The starting design is a 90-residue minibinder, modelled with its first two helices and the loop between them lying against a mostly helical site on a coiled coil domain-containing protein from a Gammaproteobacteria bacterium.

Target sequence: MSNREKHEDTLQAQLDGWNTELENLKEKAKLAEINLQLEYYTLIDELKLELEQANRKLEVLKGSSDEKWEALKTDIKITWDSVEDLIKSITLP

Starting design: HLSRKERLVRFILRFLRRGRPRIAIRALAYIEELDPEEAEEVLEEILERLSRRERRRIRRMVERYREMAPGPQTPAEIRATERLIEILEQ

Backbone model:
Amino acid sequence: MSNREKHEDTLQAQLDGWNTELENLKEKAKLAEINLQLEYYTLIDELKLELEQANRKLEVLKGSSDEKWEALKTDIKITWDSVEDLIKSITLP
Amino acid sequence: HLSRKERLVRFILRFLRRGRPRIAIRALAYIEELDPEEAEEVLEEILERLSRRERRRIRRMVERYREMAPGPQTPAEIRATERLIEILEQ
Repeated sequence: MSNREKHEDTLQAQLDGWNTELENLKEKAKLAEINLQLEYYTLIDELKLELEQANRKLEVLKGSSDEKWEALKTDIKITWDSVEDLIKSITLP
Repeated sequence: HLSRKERLVRFILRFLRRGRPRIAIRALAYIEELDPEEAEEVLEEILERLSRRERRRIRRMVERYREMAPGPQTPAEIRATERLIEILEQ
């Protein structure tokens, strides 16, 4: 497996894990008291949008030429860092 | 433990300070649609808790968000964005 394929597999695994976290958050929102639902649904909306963007960027990266791959990987890092930060910030009761 | 107002203020402040204006604006818009007086009380409390430096930094961040990102599309989100900029200019 090439270094590029290993990087792409790592990015895909992170994205898959974050989609699982989104589903967990949706389950928590269903169980939450109405007073907490605003926070949960706001975070769900934001995480959903960022994961959709992350998925689109990963698909572009996978289809890119080797010449463009390094530049696209650098660009994708901003999105991956943002999603990770959002996941870490989810501390609802 | 926490009152509803205190919880909402802390949530919005957290995301303004983390550079996430869309989350903060959506939360403010939701509050305004349910209870406009509460939205104003939350905004006043947020202003009181921000230093002068934080007010400038967050105002610039929200102004950039308004100009550069695909913005919130609901009227309430637009009003929340403009109101937040306005109150932070004080």

From the binder's first helix, R7 reaches target N35, L36 and E39, F11 and F15 flank target L43, and R18 pairs with target D85. Binder R20, in the loop, sits between target E50 and D85. From the second helix, R22, I23 and Y30 meet the target between L38 and E46.

All structures, and all judgements of whether a change helps or harms binding, are computed rather than measured. Each candidate carries a change to the binder and is compared with the reference, the best design up to that point.

The predicted verdict on R20Y is sharply reduced binding. In the reference, this loop arginine forms salt bridges with target E50 and D85, hydrogen-bonds to S82, including its backbone, and rests against L86. Tyrosine has no positive charge to offer the acids, which may be why the candidate cannot be placed reliably on the target.

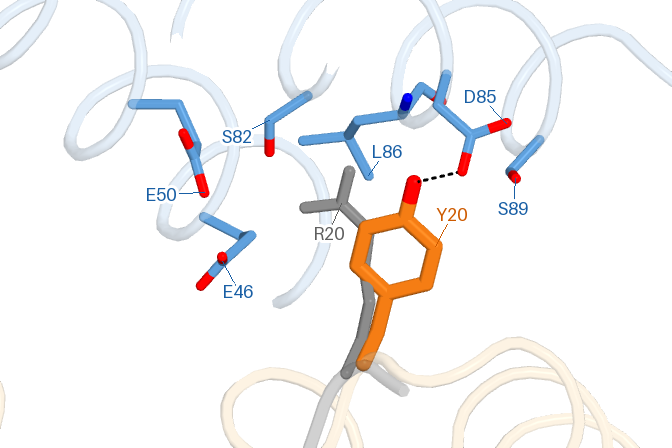
R20Y near target E50, S82, D85 and L86, with the old side chain in gray, the new one in orange and target residues in blue. Each close-up shows one of several predicted models, with close polar atoms joined by dashes; only those that persist from model to model count as bonds in the text.

Modelling says F15M weakens the interface. The phenylalanine lies against target L43 and S89, whereas methionine only grazes L43. Binder I31 gains contact with target L38, but I23 loses target T42 and Y30 loses its hydrogen bond to target D45. A flexible chain probably fills this space less well than an aromatic ring.

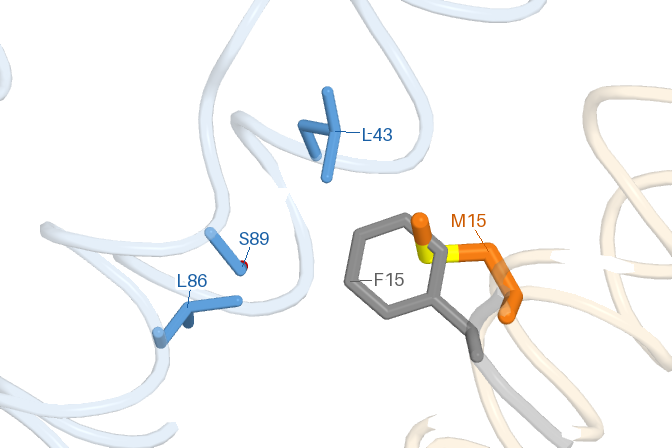
F15M beside target L43, L86 and S89.

R7N is expected to make the binder stickier toward the target. The arginine touches target N35, L36 and E39, with a hydrogen bond to the N35 backbone and a salt bridge to E39. The shorter, neutral asparagine keeps only the contact with L36, so the contacts do not explain the gain. R7N is carried forward as the new reference.

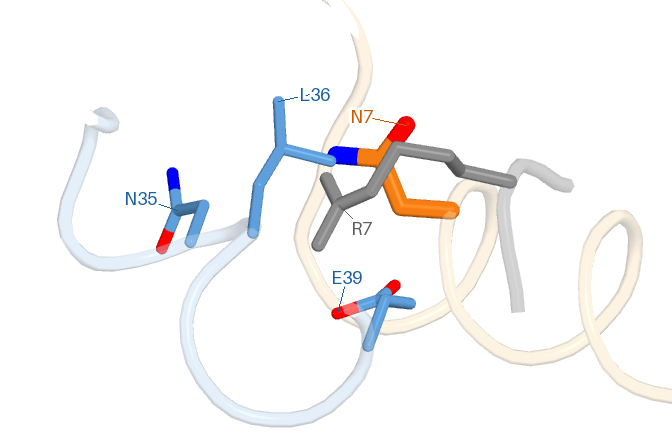
R7N beside target N35, L36 and E39.

With I23V, the binder is predicted to hold the target about as firmly. In the current reference, the isoleucine touches target L43 and E46. Valine, also branched and hydrophobic but one carbon smaller, retains only E46, which suggests that the reach to L43 adds little. The reference keeps I23.

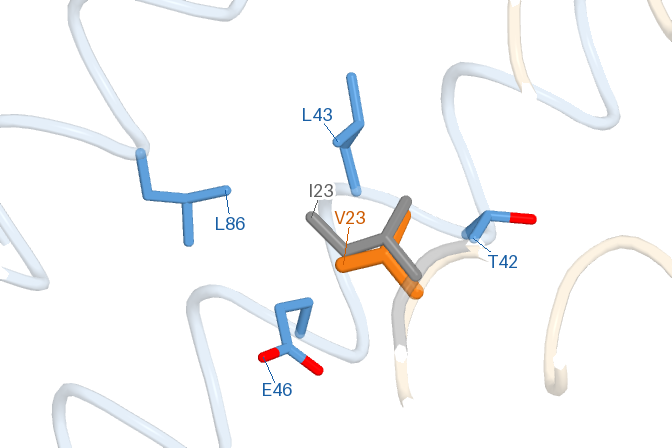
I23V among target T42, L43, E46 and L86.

For R22E, the computed verdict is a large loss of binding. The arginine, on the second helix, forms a salt bridge with target E46 and leans against L49. The candidate has no dependable bound arrangement. Glutamate would put a negative charge close to target E46 and E50, likely turning attraction into repulsion.

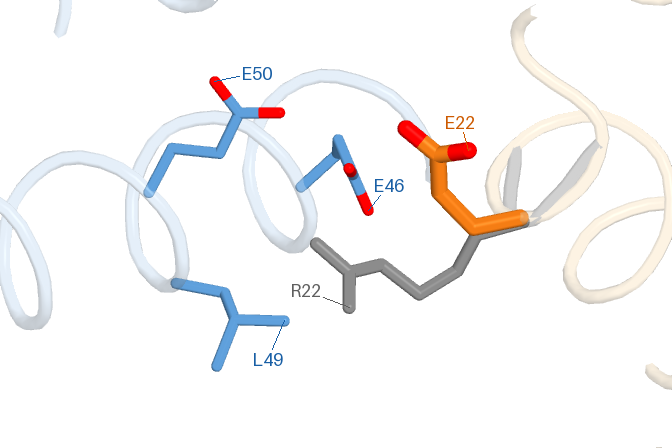
R22E laid onto the earlier design's pose, near target E46, L49 and E50.

According to the model, F11L greatly weakens the interface. The phenylalanine extends from the first helix across target E39, T42 and L43, and with leucine the position of the binder becomes uncertain. Since leucine is also hydrophobic, the site appears to need the breadth or flat shape of the ring.

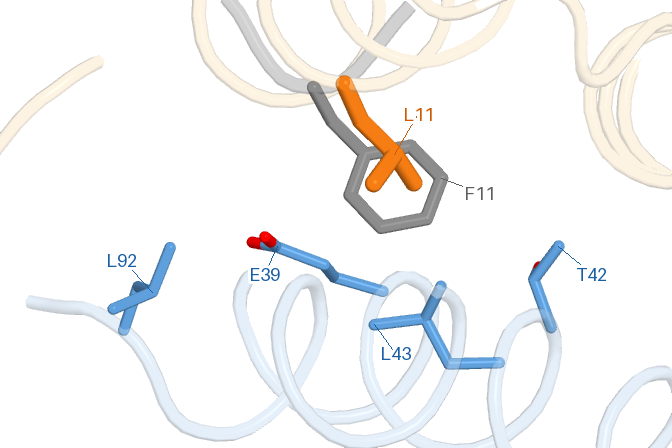
F11L among target E39, T42, L43 and L92.

I23Y makes the binder much less sticky in the prediction. Tyrosine replaces the compact side chain that meets target L43 and E46, and no credible complex emerges. Given that valine is tolerated, the likely problem is a lack of room for a large ring with a polar tip.

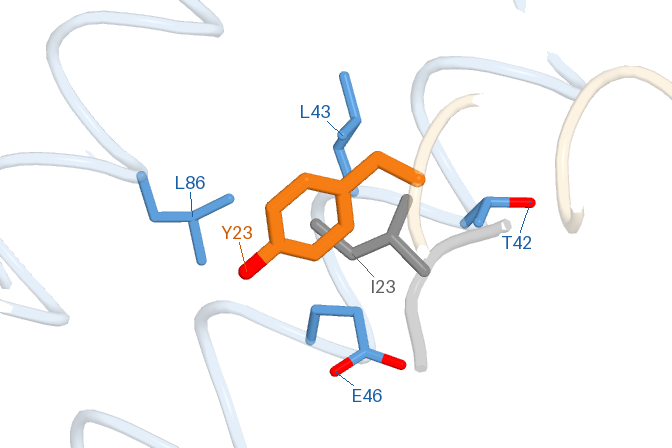
I23Y among target T42, L43, E46 and L86.

With R22F, the modelled hold on the target is far weaker, and the binder has no well-defined placement. Phenylalanine could in principle cover target L49, as the arginine does, but cannot form the salt bridge with E46. Together with R22E, this suggests that the position needs its positive charge and that merely avoiding a negative one is insufficient.

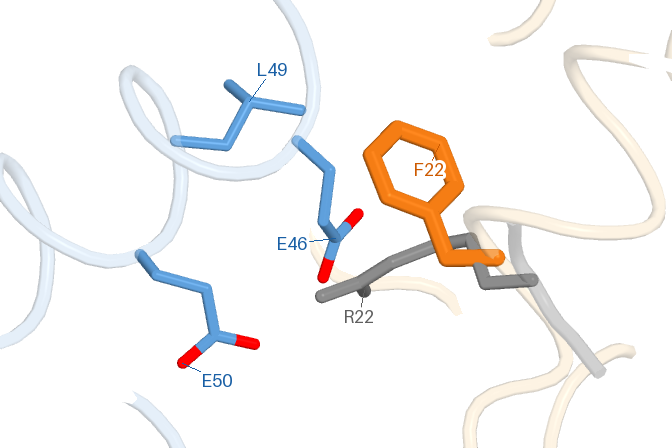
R22F near target E46, L49 and E50.

The verdict on R20E is a steep fall in predicted binding, with no trustworthy bound structure. The change reverses the charge of the loop residue that links target E50 and D85. A glutamate between these acids would presumably be repelled by both, and it cannot donate the hydrogen bonds that arginine gives to target S82.

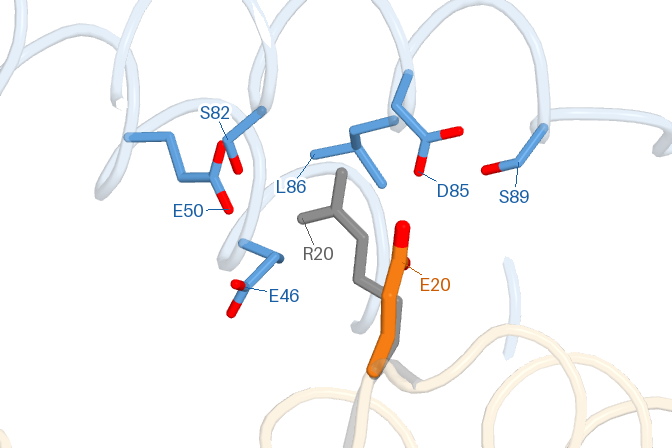
R20E laid onto the earlier design's pose, near target E50, S82, D85 and L86.

The model indicates that R26Y severely weakens the interface. In the reference, this second-helix arginine joins binder R22 in pairing with target E46. The tyrosine candidate cannot be positioned with confidence. Lost charge next to target D45 and E46 is a plausible cause, although the bulk of the ring may also contribute.

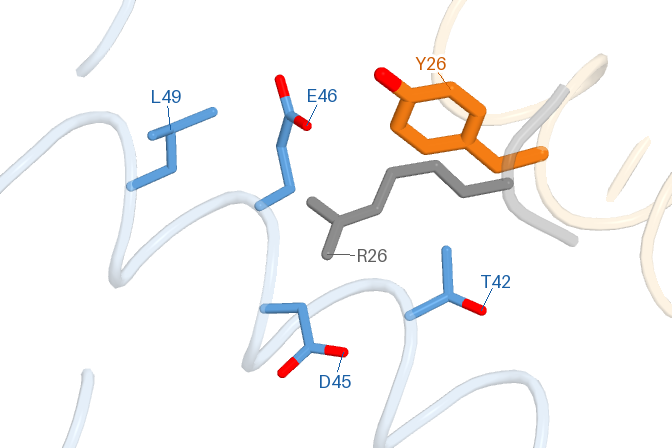
R26Y near target T42, D45, E46 and L49.

R18F is predicted to leave the binder less sticky. The arginine, on the first helix, forms a salt bridge with target D85 and lies against S89. Phenylalanine touches both residues but offers no charge. Binder R20 also loses its salt bridge to D85, and binder R22 its contact with target L49. Leaving D85 without these positive partners probably accounts for the decline.

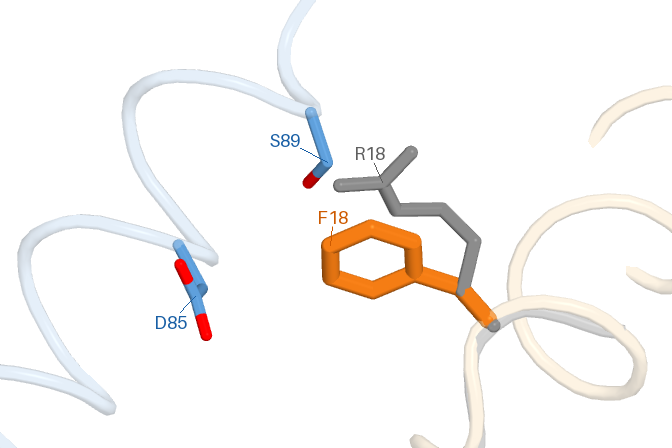
R18F beside target D85 and S89.

With R20V, the binder is expected to grip the target far less firmly, and the prediction settles on no reliable complex. Valine is short and nonpolar, so it can neither span target E50 and D85 nor hydrogen-bond to S82. As a small side chain fares poorly too, ring bulk alone is unlikely to explain the earlier tyrosine result.

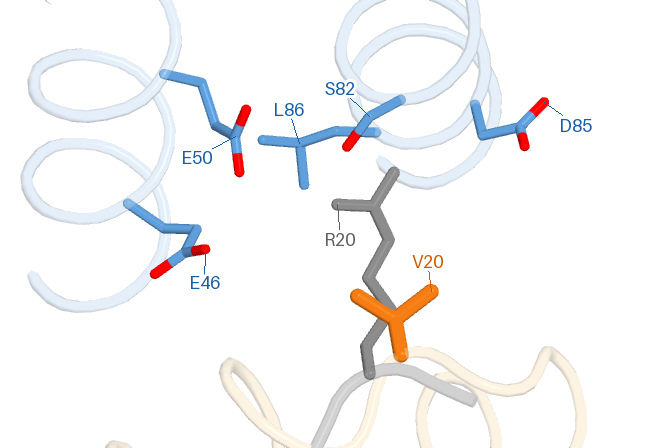
R20V near target E50, S82, D85 and L86.

The computed verdict on R18E is greatly reduced binding. Glutamate replaces the arginine that pairs with target D85 and touches S89, and the binding geometry is left unresolved. The drop exceeds that of neutral phenylalanine, consistent with repulsion from D85 adding to the loss of the salt bridge.

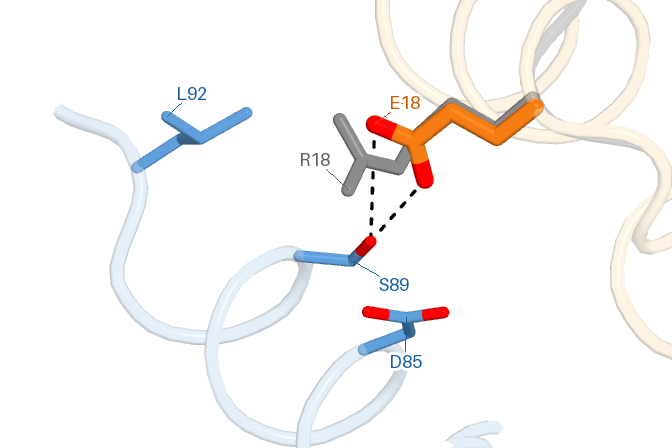
R18E near target D85, S89 and L92.

Modelling says R20W weakens the interface drastically, leaving no convincing placement for the binder. Tryptophan offers a broad surface that might cover target L86, and a hydrogen-bond donor, but no charge for E50 and D85. Aromatic, small and acidic replacements all fare badly here, pointing to a need for arginine's combination of reach and positive charge.

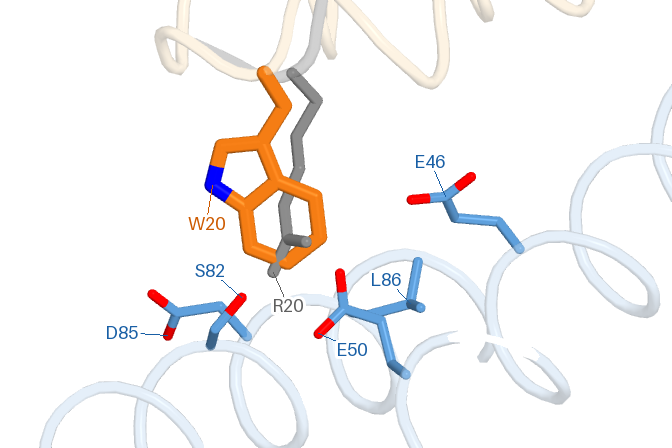
R20W near target E50, S82, D85 and L86.

Y30R renders the binder stickier in the prediction. The tyrosine, on the second helix, rests against target L38 and T42 and hydrogen-bonds to D45. Arginine keeps the contacts with L38 and T42, forms a salt bridge with D45, and adds hydrogen bonds to T42 and the Y41 backbone. Its long stem seems to stand in for the ring while its charged tip better suits the polar surroundings. Although binder R22 loses contact with target L49, the candidate becomes the reference, carrying R7N+Y30R.

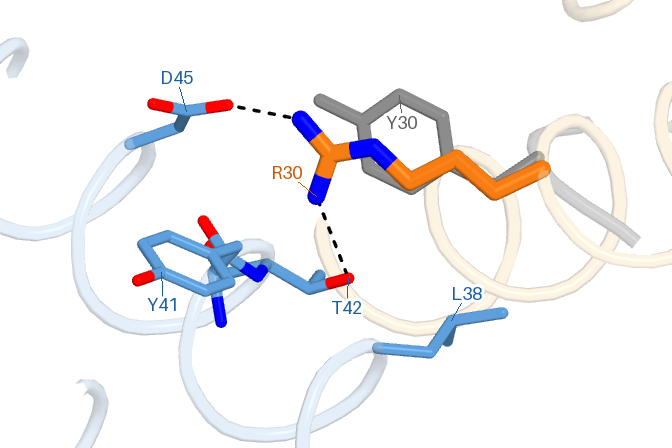
Y30R among target L38, Y41, T42 and D45.

With F15Y, the binder is computed to hold the target more firmly. Tyrosine preserves the ring's contacts with target L43 and S89 and adds a hydrogen bond to S89. Nearby, binder R14 gains a hydrogen bond to the backbone of the same serine. Set beside the methionine result, this suggests that the site favors an aromatic ring and rewards a hydroxyl at its edge. F15Y is carried forward.

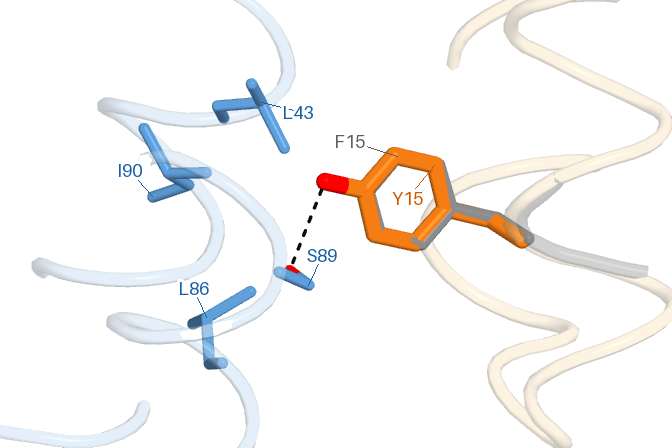
F15Y among target L43, L86, S89 and I90.

On this updated reference, the predicted verdict on R18E is again a large reduction in binding. The arginine still pairs with target D85 and touches S89, and the glutamate candidate again lacks a reliable bound structure. The gains at binder positions 15 and 30 do not appear to offset an acid facing D85, and R18 stays.

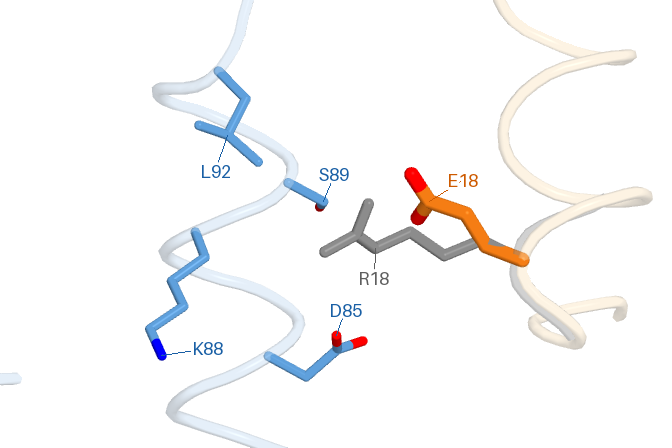
R18E laid onto the earlier design's pose, near target D85, K88, S89 and L92.

The best design overall is R7N+F15Y+Y30R, which has a confidently modelled interface and is predicted to bind far better than the starting design.

Final design: HLSRKENLVRFILRYLRRGRPRIAIRALARIEELDPEEAEEVLEEILERLSRRERRRIRRMVERYREMAPGPQTPAEIRATERLIEILEQ

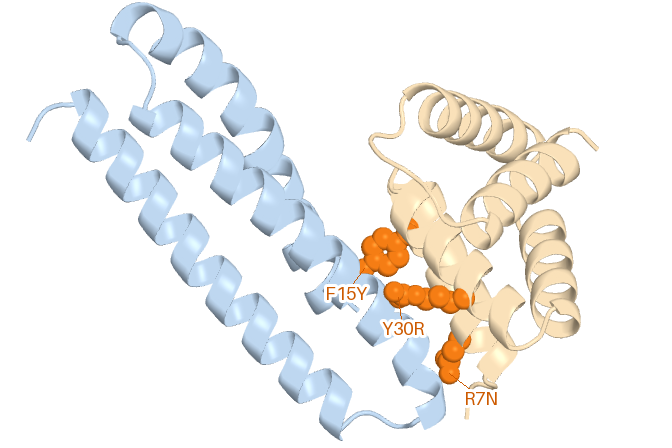
The whole final complex, with the target in pale blue, the binder in pale orange and the side chains that differ from the start as orange spheres.

The predictions favor a binder that meets this target's acidic residues with long, positively charged side chains. Arginine is preferred at binder position 20 for target E50, S82 and D85, at 18 for D85, at 22 for E46, and at 30 for D45 and its neighbours. R26 is also worth keeping, although its salt bridge to target E46 is not seen in the final model. The exception is binder position 7, where asparagine against target L36 is favored over an arginine paired with E39.

Around target L43, the predictions favor aromatic rings on the binder's first helix, with phenylalanine at 11 and tyrosine at 15, whose hydroxyl can reach target S89. Binder position 23 suits a compact hydrophobic residue, either isoleucine or valine. In the final model, binder L8 also touches target L38, and binder R14 hydrogen-bonds to the backbone of target S89, L92 and P93, though neither position is tested by a change.

The changes to avoid, on these predictions, are acids at binder positions 18, 20 and 22, uncharged replacements for the arginines at 18, 20, 22 and 26, non-aromatic substitutes at 11 and 15, and a bulky ring at 23.